Side-chain requirements of a minibinder against a bacterial DUF4440 protein

A glutamate stands out on the β-sheet face of the target, a bacterial DUF4440 domain-containing protein, placing a negative charge among aliphatic, polar and basic side chains. A helical minibinder of 69 residues was varied against this surface, each round starting from the best design so far. All structures and binding outcomes described here were predicted by computation, and none came from an experiment.

Target sequence: MKNKILFFLLFWLLLGNAFAQKAKTDTAGTAAILQVLNKQVQAWNQGDITSFMAGYWNSPDLVFVSGTTSTKGWQPTLERYQKTYSSRAKMGTLKFSNLQVSALAKDSAIVLGNWALTRANDHPHGEFTLKFRKFKNGWQIVRDQTTQY

Starting binder sequence: DDDDDDERAFRAFLRLLIAYAQGRAPGSPEETREELRELFDDLESNARYLFDQYFSPDELEAARRLINE

A model of the two together, with the target as the first chain:
């Protein structure tokens, strides 16, 4: 009786530890990246493109690709967003969905997802592929490939 | 047209790689690794520029190790 209870508890403990370790590893990096994206959505939906840009690596080496047009650098990317989304009506309400995060290393990850804007007369939407790097001040997007459907 | 097909294949590879790394891939781990290896080899041969756009050499080697474990 004692030995059966001990083996059962040890088995349950080992199974729980394996799940907890895997979930903790995935959750730690994933949660931080998802928070960056959540802050971007919040900033966008407040009409604040500059705060939305805080999710991107503030560097001349940032790469943003939308459709066939590639923009290099944080400042030119900000200007591209401001030109494209020149009013609150054009910005609409942003939502991300189907987010999938894969850590490539402890300081790099790829994110796949979908974006959609709800606007008065249309519903632009598409997908993105993001490369993230972890810097001293947190996770930031270093490459964004965005496609509109 | 071939670039659109390459990007579609690359995104399919990334989706499967992510699912595999998270323990969510359908099928057995060995079947998934075999599919990932075939996709990886095909993309490396036909769309190498996409790997260069998203992976450093060290990151690419880490992905290669993961799918060959």
């Amino acid at each position: 009786m004692k030995n059966k209870i001990l083996f059962f508890l040890l088995f349950w403990l080992l199974l729980g530890n394996a799940f907890a370790q895997k979930a903790k590893t995935d959750t730690a990096g994933t949660a931080a990246i998802l928070q960056v994206l959540n802050k971007q959505v919040q900033a966008w939906n407040q009409g604040d493109i500059t705060s939305f840009m805080a999710g991107y690596w503030n560097s001349p080496d940032l790469v943003f690709v939308s459709g066939t047009t590639s923009t290099k650098g944080w400042q030119p990317t900000l200007e591209r967003y401001q030109k494209t989304y020149s009013s609150r009506a054009k910005m609409g309400t942003l939502k991300f969905s189907n987010l999938q995060v894969s850590a490539l290393a402890k300081d790099s990850a790829i994110v796949l997802g979908n974006w959609a804007l709800t606007r008065a007369n249309d519903h632009p939407h598409g997908e993105f592929t993001l490369k993230f790097r972890k810097f001293k001040n947190g996770w930031q997007i270093v490459r964004d490939q965005t496609t509109q459907y | 047209d071939d670039d659109d097909d390459d990007e579609r294949a690359f995104r399919a590879f990334l989706r499967l790689l992510i699912a595999y790394a998270q323990g969510r891939a359908p099928g057995s781990p060995e079947e998934t690794r075999e599919e990932l290896r075939e996709l990886f080899d095909d993309l490396e041969s036909n769309a190498r520029y996409l790997f260069d756009q998203y992976f450093s050499p060290d990151e690419l080697e880490a992905a290669r190790r993961l799918i060959n474990e």

Below, residues numbered 100 or higher belong to the target, and lower numbers belong to the binder unless stated otherwise.

Round 1. L14A shortened a leucine in the binder's first helix that rested against the target's Ile110 and Leu112. The variant underperformed the starting design in silico. It could not be placed reliably on the target, perhaps because alanine covered too little of this hydrophobic patch.

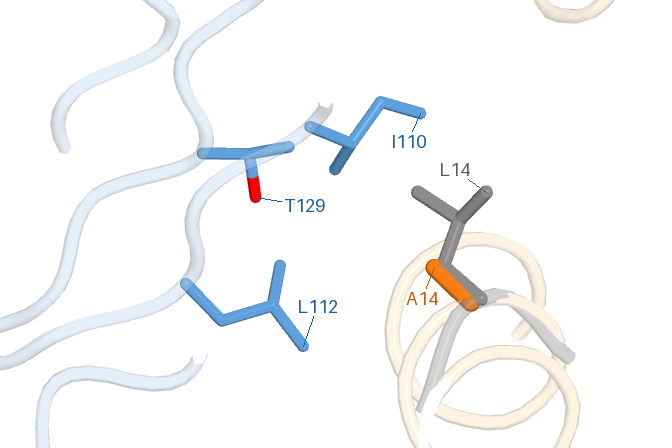
L14A, with the old side chain in gray, the new one in orange and the target's Ile110, Leu112 and Thr129 in blue. Throughout, dashed lines are the polar contacts of just the one model drawn; the text counts only contacts that most of the models share.

Round 2. R11H replaced a first-helix arginine that formed a salt bridge with Glu127 and a hydrogen bond to Thr129. E59S replaced a fourth-helix glutamate that touched Leu104, hydrogen-bonded to Ser108 and paired with Lys131. Together they underperformed badly in silico, leaving no dependable binding mode. Two salt bridges had probably gone, but their costs could not be separated.

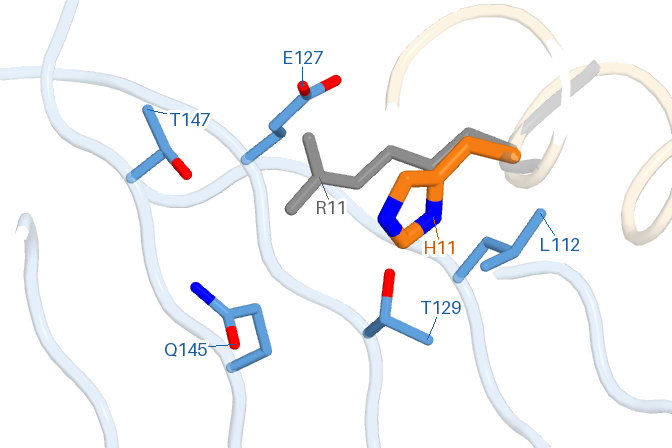
R11H, laid onto the earlier pose, near the target's Leu112, Glu127 and Thr129.

Round 3. R11F alone put an aromatic ring in place of the arginine that engaged Glu127 and Thr129. In silico, it underperformed by a wide margin. No convincing complex emerged, plausibly because phenylalanine offers those residues neither a charge nor a side-chain hydrogen bond.

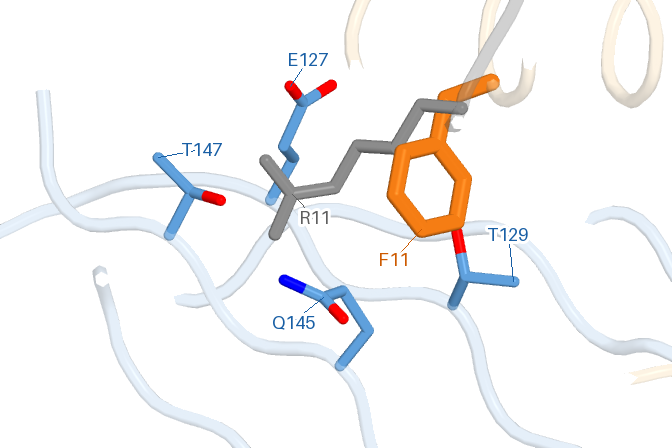
R11F beside the target's Glu127, Thr129, Gln145 and Thr147.

Round 4. R15S removed a first-helix arginine lying on Leu112, while Y54W enlarged a third-helix tyrosine that contacted Ile110, Thr129 and Arg143 and bonded through its backbone to Lys131. The pair outperformed the starting design in silico and was carried forward. Ser15 hydrogen-bonded to Gln100, Trp54 added Leu130, Lys131 and Gln145 to the tyrosine's packing partners, and Arg11 gained a bond to the Gly113 backbone. Broader coverage by the indole or less crowding at position 15 could have been responsible.

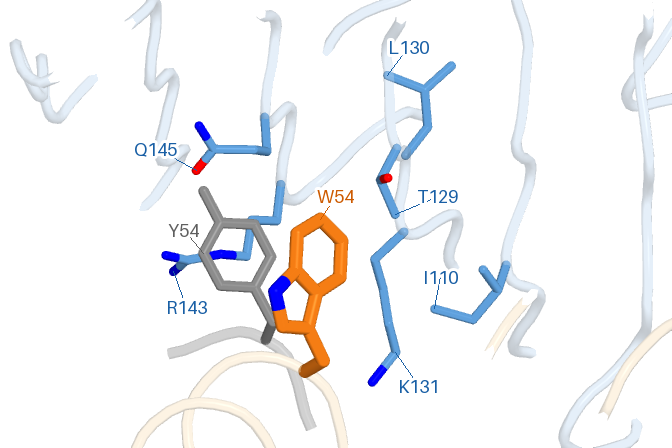
Y54W among the target's Ile110, Thr129, Leu130, Lys131, Arg143 and Gln145.

Round 5. P26Q, in a loop, and E35I, in the second helix, changed residues with no lasting target contact. This variant underperformed the best design so far in silico. The binder shifted, but neither new residue engaged the target, so the contacts did not explain the loss.

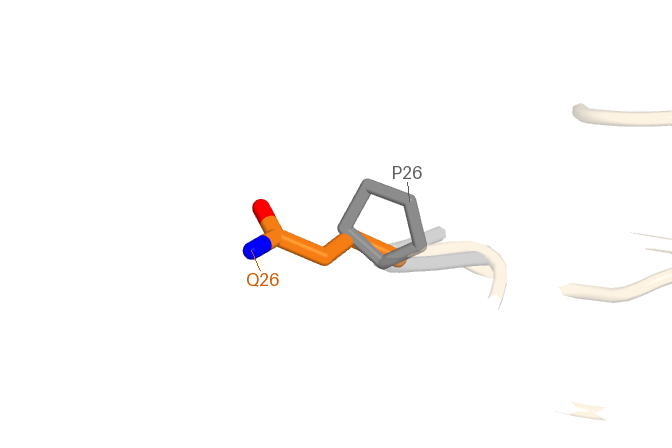
P26Q, with the old binder laid onto the new pose and no target residue near enough to draw.

Round 6. Q22N took one methylene from a first-helix glutamine that hydrogen-bonded to the backbone of Val101. The shorter amide outperformed its parent in silico and was kept. The bond survived, and the binder resettled so that Ile18 also reached Ile110, suggesting that a shorter link seated the helix better.

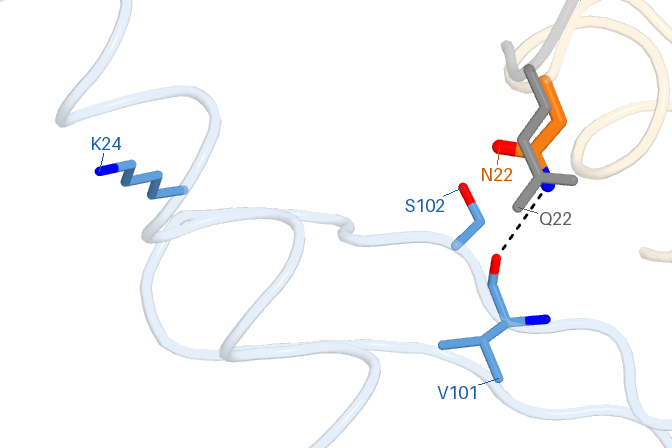
Q22N near the target's Lys24, Val101 and Ser102.

Round 7. W54E exchanged the indole spanning Ile110, Thr129 to Lys131, Arg143 and Gln145 for a carboxylate. It underperformed severely in silico, and its placement was uncertain. Despite the nearby lysine and arginine, a negative charge apparently could not substitute for broad aromatic packing.

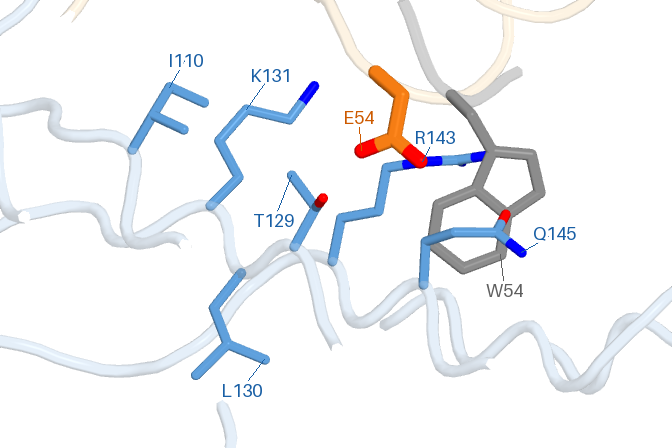
W54E with target residues including Ile110, Lys131 and Arg143.

Round 8. N22S further shortened the residue bonded to the Val101 backbone. Serine underperformed asparagine in silico. It held no stable contact, and Ile18 left Ile110 as the binder moved. The hydroxyl probably could not reach the target strand.

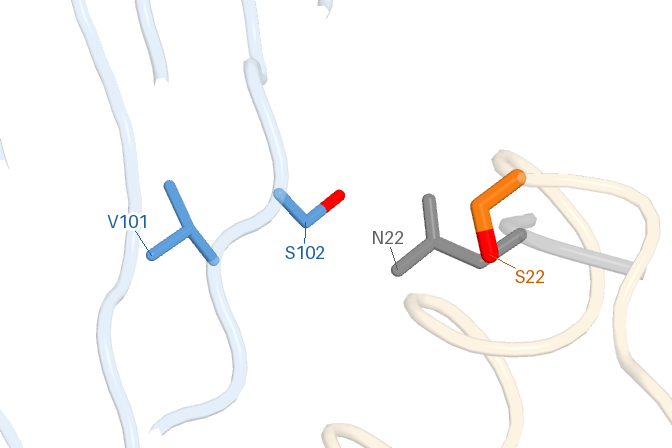
N22S beside the target's Val101 and Ser102.

Round 9. S15M lengthened a serine that by then only grazed Gln100 and Leu112, and R24Y replaced a loop arginine that brushed Gln100. In silico, the combination greatly underperformed. Met15 met the target's Leu9, Trp12 and Leu112, and Tyr24 met the target's Phe19, but the binder shifted and Ile18 lost Ile110. The added hydrophobic contacts may have come at the expense of a better seating.

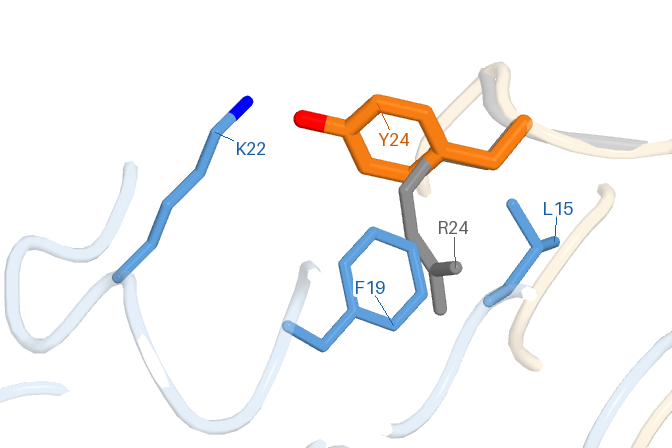
R24Y near the target's Leu15, Phe19 and Lys22, with the old binder laid onto the new pose.

Round 10. R11K changed the arginine that lay against Leu112, paired with Glu127 and hydrogen-bonded to Thr129 and the backbones of Gly113 and Phe128. The lysine variant underperformed in silico. Only the salt bridge remained, implying that charge alone could not replace the flat guanidinium group and its several hydrogen-bond donors.

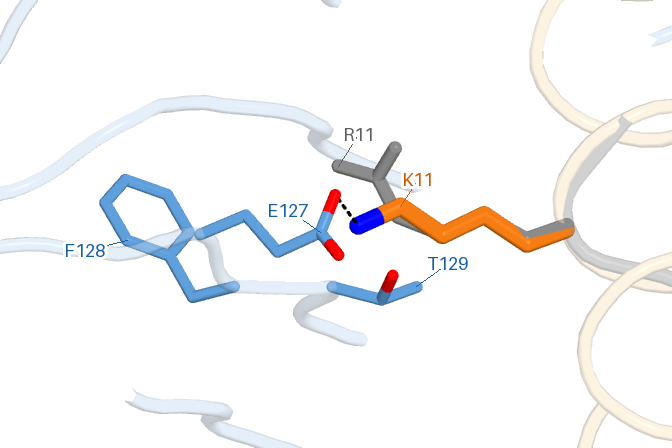
R11K with the target's Glu127, Phe128 and Thr129, the old binder laid onto the new pose.

Round 11. S15I placed a branched hydrophobic residue where serine lightly touched Gln100 and Leu112. It underperformed heavily in silico. Ile15 packed against Leu112 and the pose changed, so bulk here may have displaced the helix.

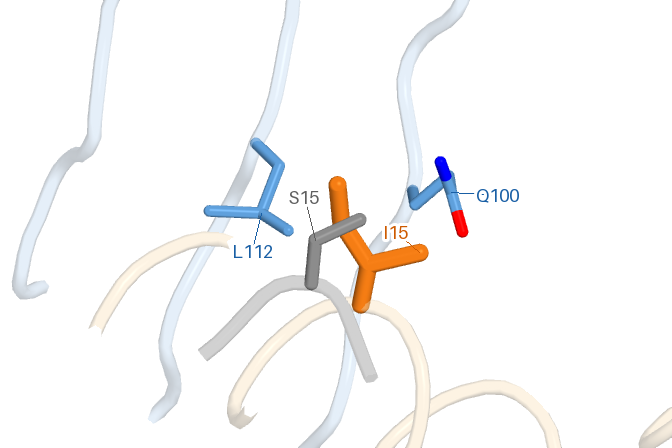
S15I beside the target's Gln100 and Leu112.

Round 12. R11Y replaced the arginine at the center of the network around Glu127, and E59T replaced the glutamate contacting Leu104, Ser108 and Lys131. The double mutant underperformed sharply in silico. Tyr11 touched only Gln145, while Thr59 kept Leu104 and Ser108 but lacked the salt bridge. In the altered pose Phe55 gained Ile110, but Leu14 lost Leu112, and Trp54 lost Ile110 and its bond to Lys131. Given round 3, removing the arginine probably explained much of the decline.

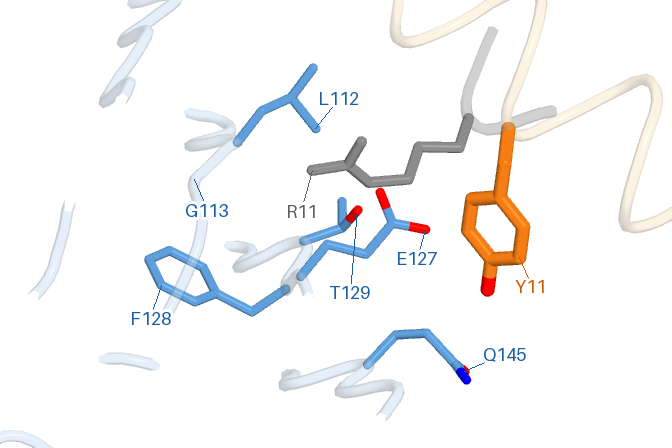
R11Y with target residues including Leu112, Glu127, Thr129 and Gln145.

Round 13. Q53R altered a third-helix glutamine that leaned on Arg143 and hydrogen-bonded to it. The variant roughly matched the best design so far in silico and was not adopted. Arg53 still packed against Arg143 despite their like charges, and a shift let the Ser15 backbone bond to Gln100, possibly offsetting any repulsion.

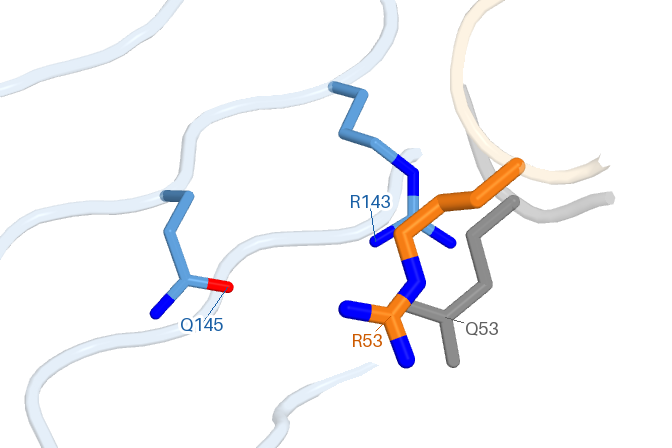
Q53R beside the target's Arg143 and Gln145.

Round 14. I18H changed a first-helix isoleucine lying across Gln100, Ser102, Ile110 and Leu112, and W54S removed the indole covering Thr129, Arg143 and their neighbors. The result underperformed drastically in silico, with no trustworthy pose. Both mutations gave up nonpolar surface, a likely cause that could not be assigned to either alone.

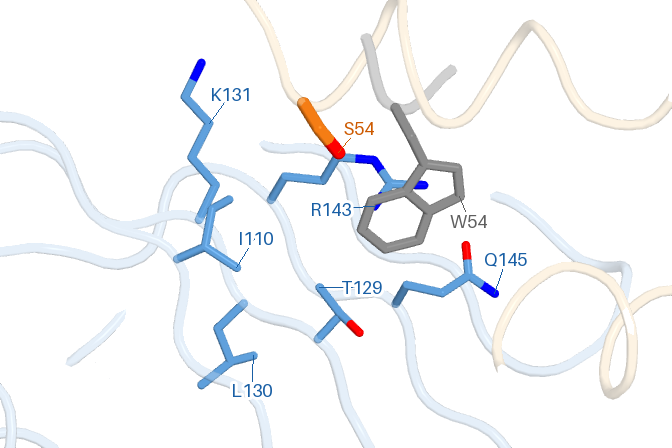
W54S with target residues including Ile110, Thr129 and Arg143.

Round 15. R24Q neutralized the loop arginine that made glancing contact with Gln100. It outperformed the best design so far in silico and was retained. Gln24 had no persistent target contact, but the binder moved and the Ser15 backbone bonded to Gln100. The benefit was presumably indirect, although the same bond had appeared in round 13 without a gain.

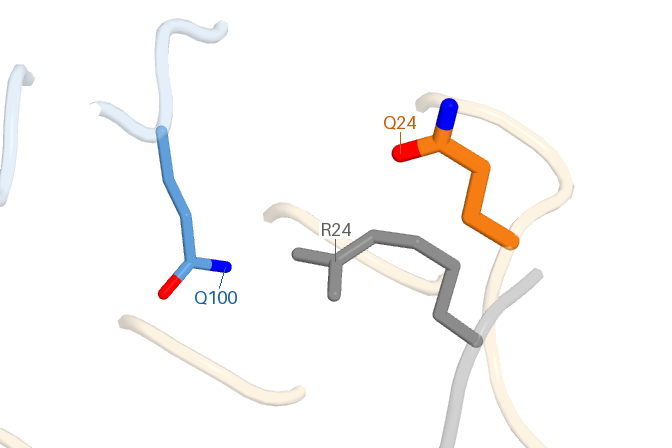
R24Q near the target's Gln100.

Round 16. E7L and A21L put leucines toward opposite ends of the first helix, where Glu7 had scarcely reached Gln145 and Ala21 had skimmed Ser102. In silico, the pair outperformed its parent, and both mutations were carried forward. Leu7 settled against Gln145 and Leu21 against Ser102, though Trp54 lost Ile110 as the pose adjusted. More extensive packing along the helix probably helped, but neither leucine was tested alone.

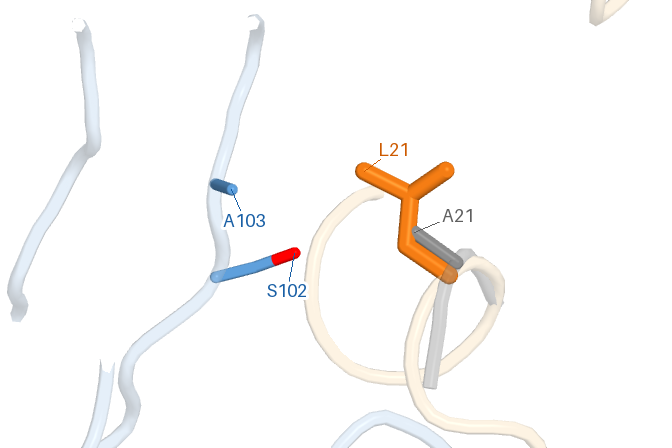
A21L by the target's Ser102 and Ala103, with the old binder laid onto the new pose.

Round 17. Q53D made an acid of the glutamine that touched and hydrogen-bonded to Arg143. Performance in silico was essentially unchanged, and glutamine stayed. Asp53 kept the packing and formed a salt bridge with Arg143, which may have been worth no more than the hydrogen bond it replaced.

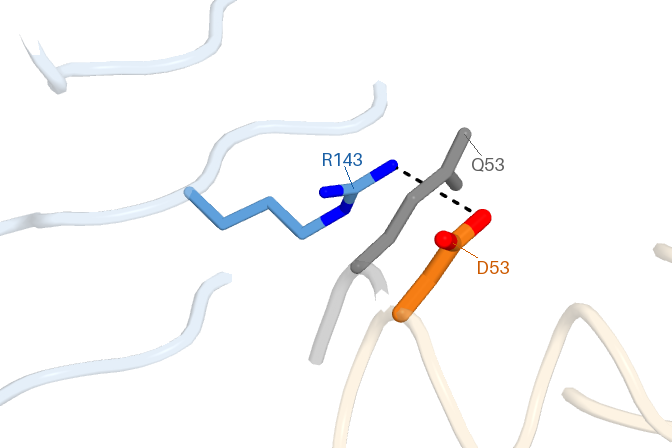
Q53D beside the target's Arg143.

Round 18. D5E lengthened a first-helix aspartate with no regular target contact, while Q53D again replaced the partner of Arg143. This design ran about level with the best design so far in silico and was set aside. The salt bridge reappeared and Glu5 remained unengaged, suggesting that neither change mattered much.

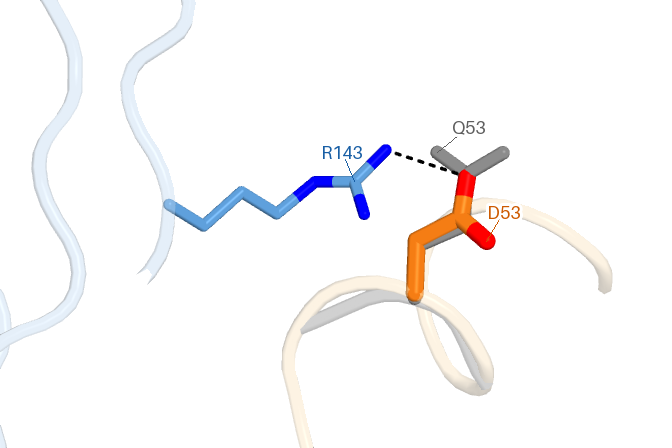
Q53D in the double mutant, with the target's Arg143.

Round 19. R11T substituted a short polar residue for the arginine bonded to Gly113, Glu127, Phe128 and Thr129. It underperformed by a large margin in silico. Thr11 kept only the Leu112 contact, and in the shifted pose Gln100 lost both its bond to the Ser15 backbone and its packing with Ile18. The arginine thus seemed to help position the whole helix.

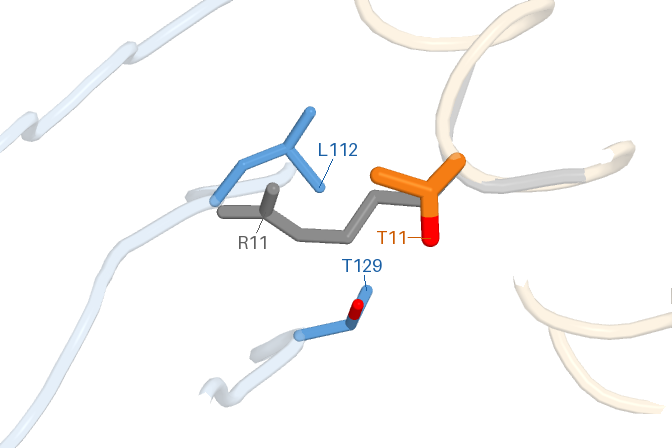
R11T near the target's Leu112 and Thr129, with the old binder laid onto the new pose.

The best design overall came from round 16 and carried E7L, R15S, A21L, Q22N, R24Q and Y54W. It far outperformed the starting design in silico, and its interface was predicted with confidence.

Final binder sequence: DDDDDDLRAFRAFLSLLIAYLNGQAPGSPEETREELRELFDDLESNARYLFDQWFSPDELEAARRLINE

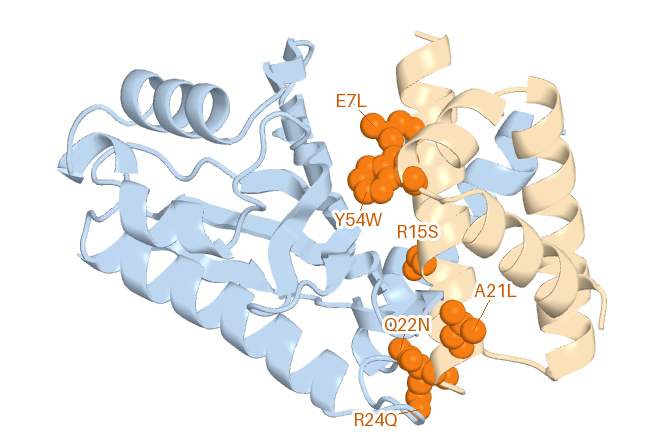
The final complex, with the target in pale blue, the binder in pale orange and the side chains that differ from the start as orange spheres.

Against this target, the predictions favored two anchors on the binder. One was arginine at position 11, pairing with Glu127 and hydrogen-bonding to the surrounding strands. The other was a large aromatic residue at position 54, tryptophan in the best design, spread over Thr129 to Lys131, Arg143 and Gln145. Around them, the predictions favored aliphatic side chains at 14 and 18 over the Ile110 and Leu112 patch, a small residue at 15, and asparagine at 22 to reach the Val101 backbone. Leucines at 7 and 21 were favored as a pair, and glutamine was preferred to arginine at 24. Phe55 and Glu59 covered Leu104, with Glu59 also pairing with Lys131, although neither was tested alone. Position 53 tolerated either charge. The changes predicted to be worth avoiding were replacing Arg11, even with lysine, putting a small or acidic residue at 54, adding bulk at 15, and trimming position 14 to alanine or 22 to serine.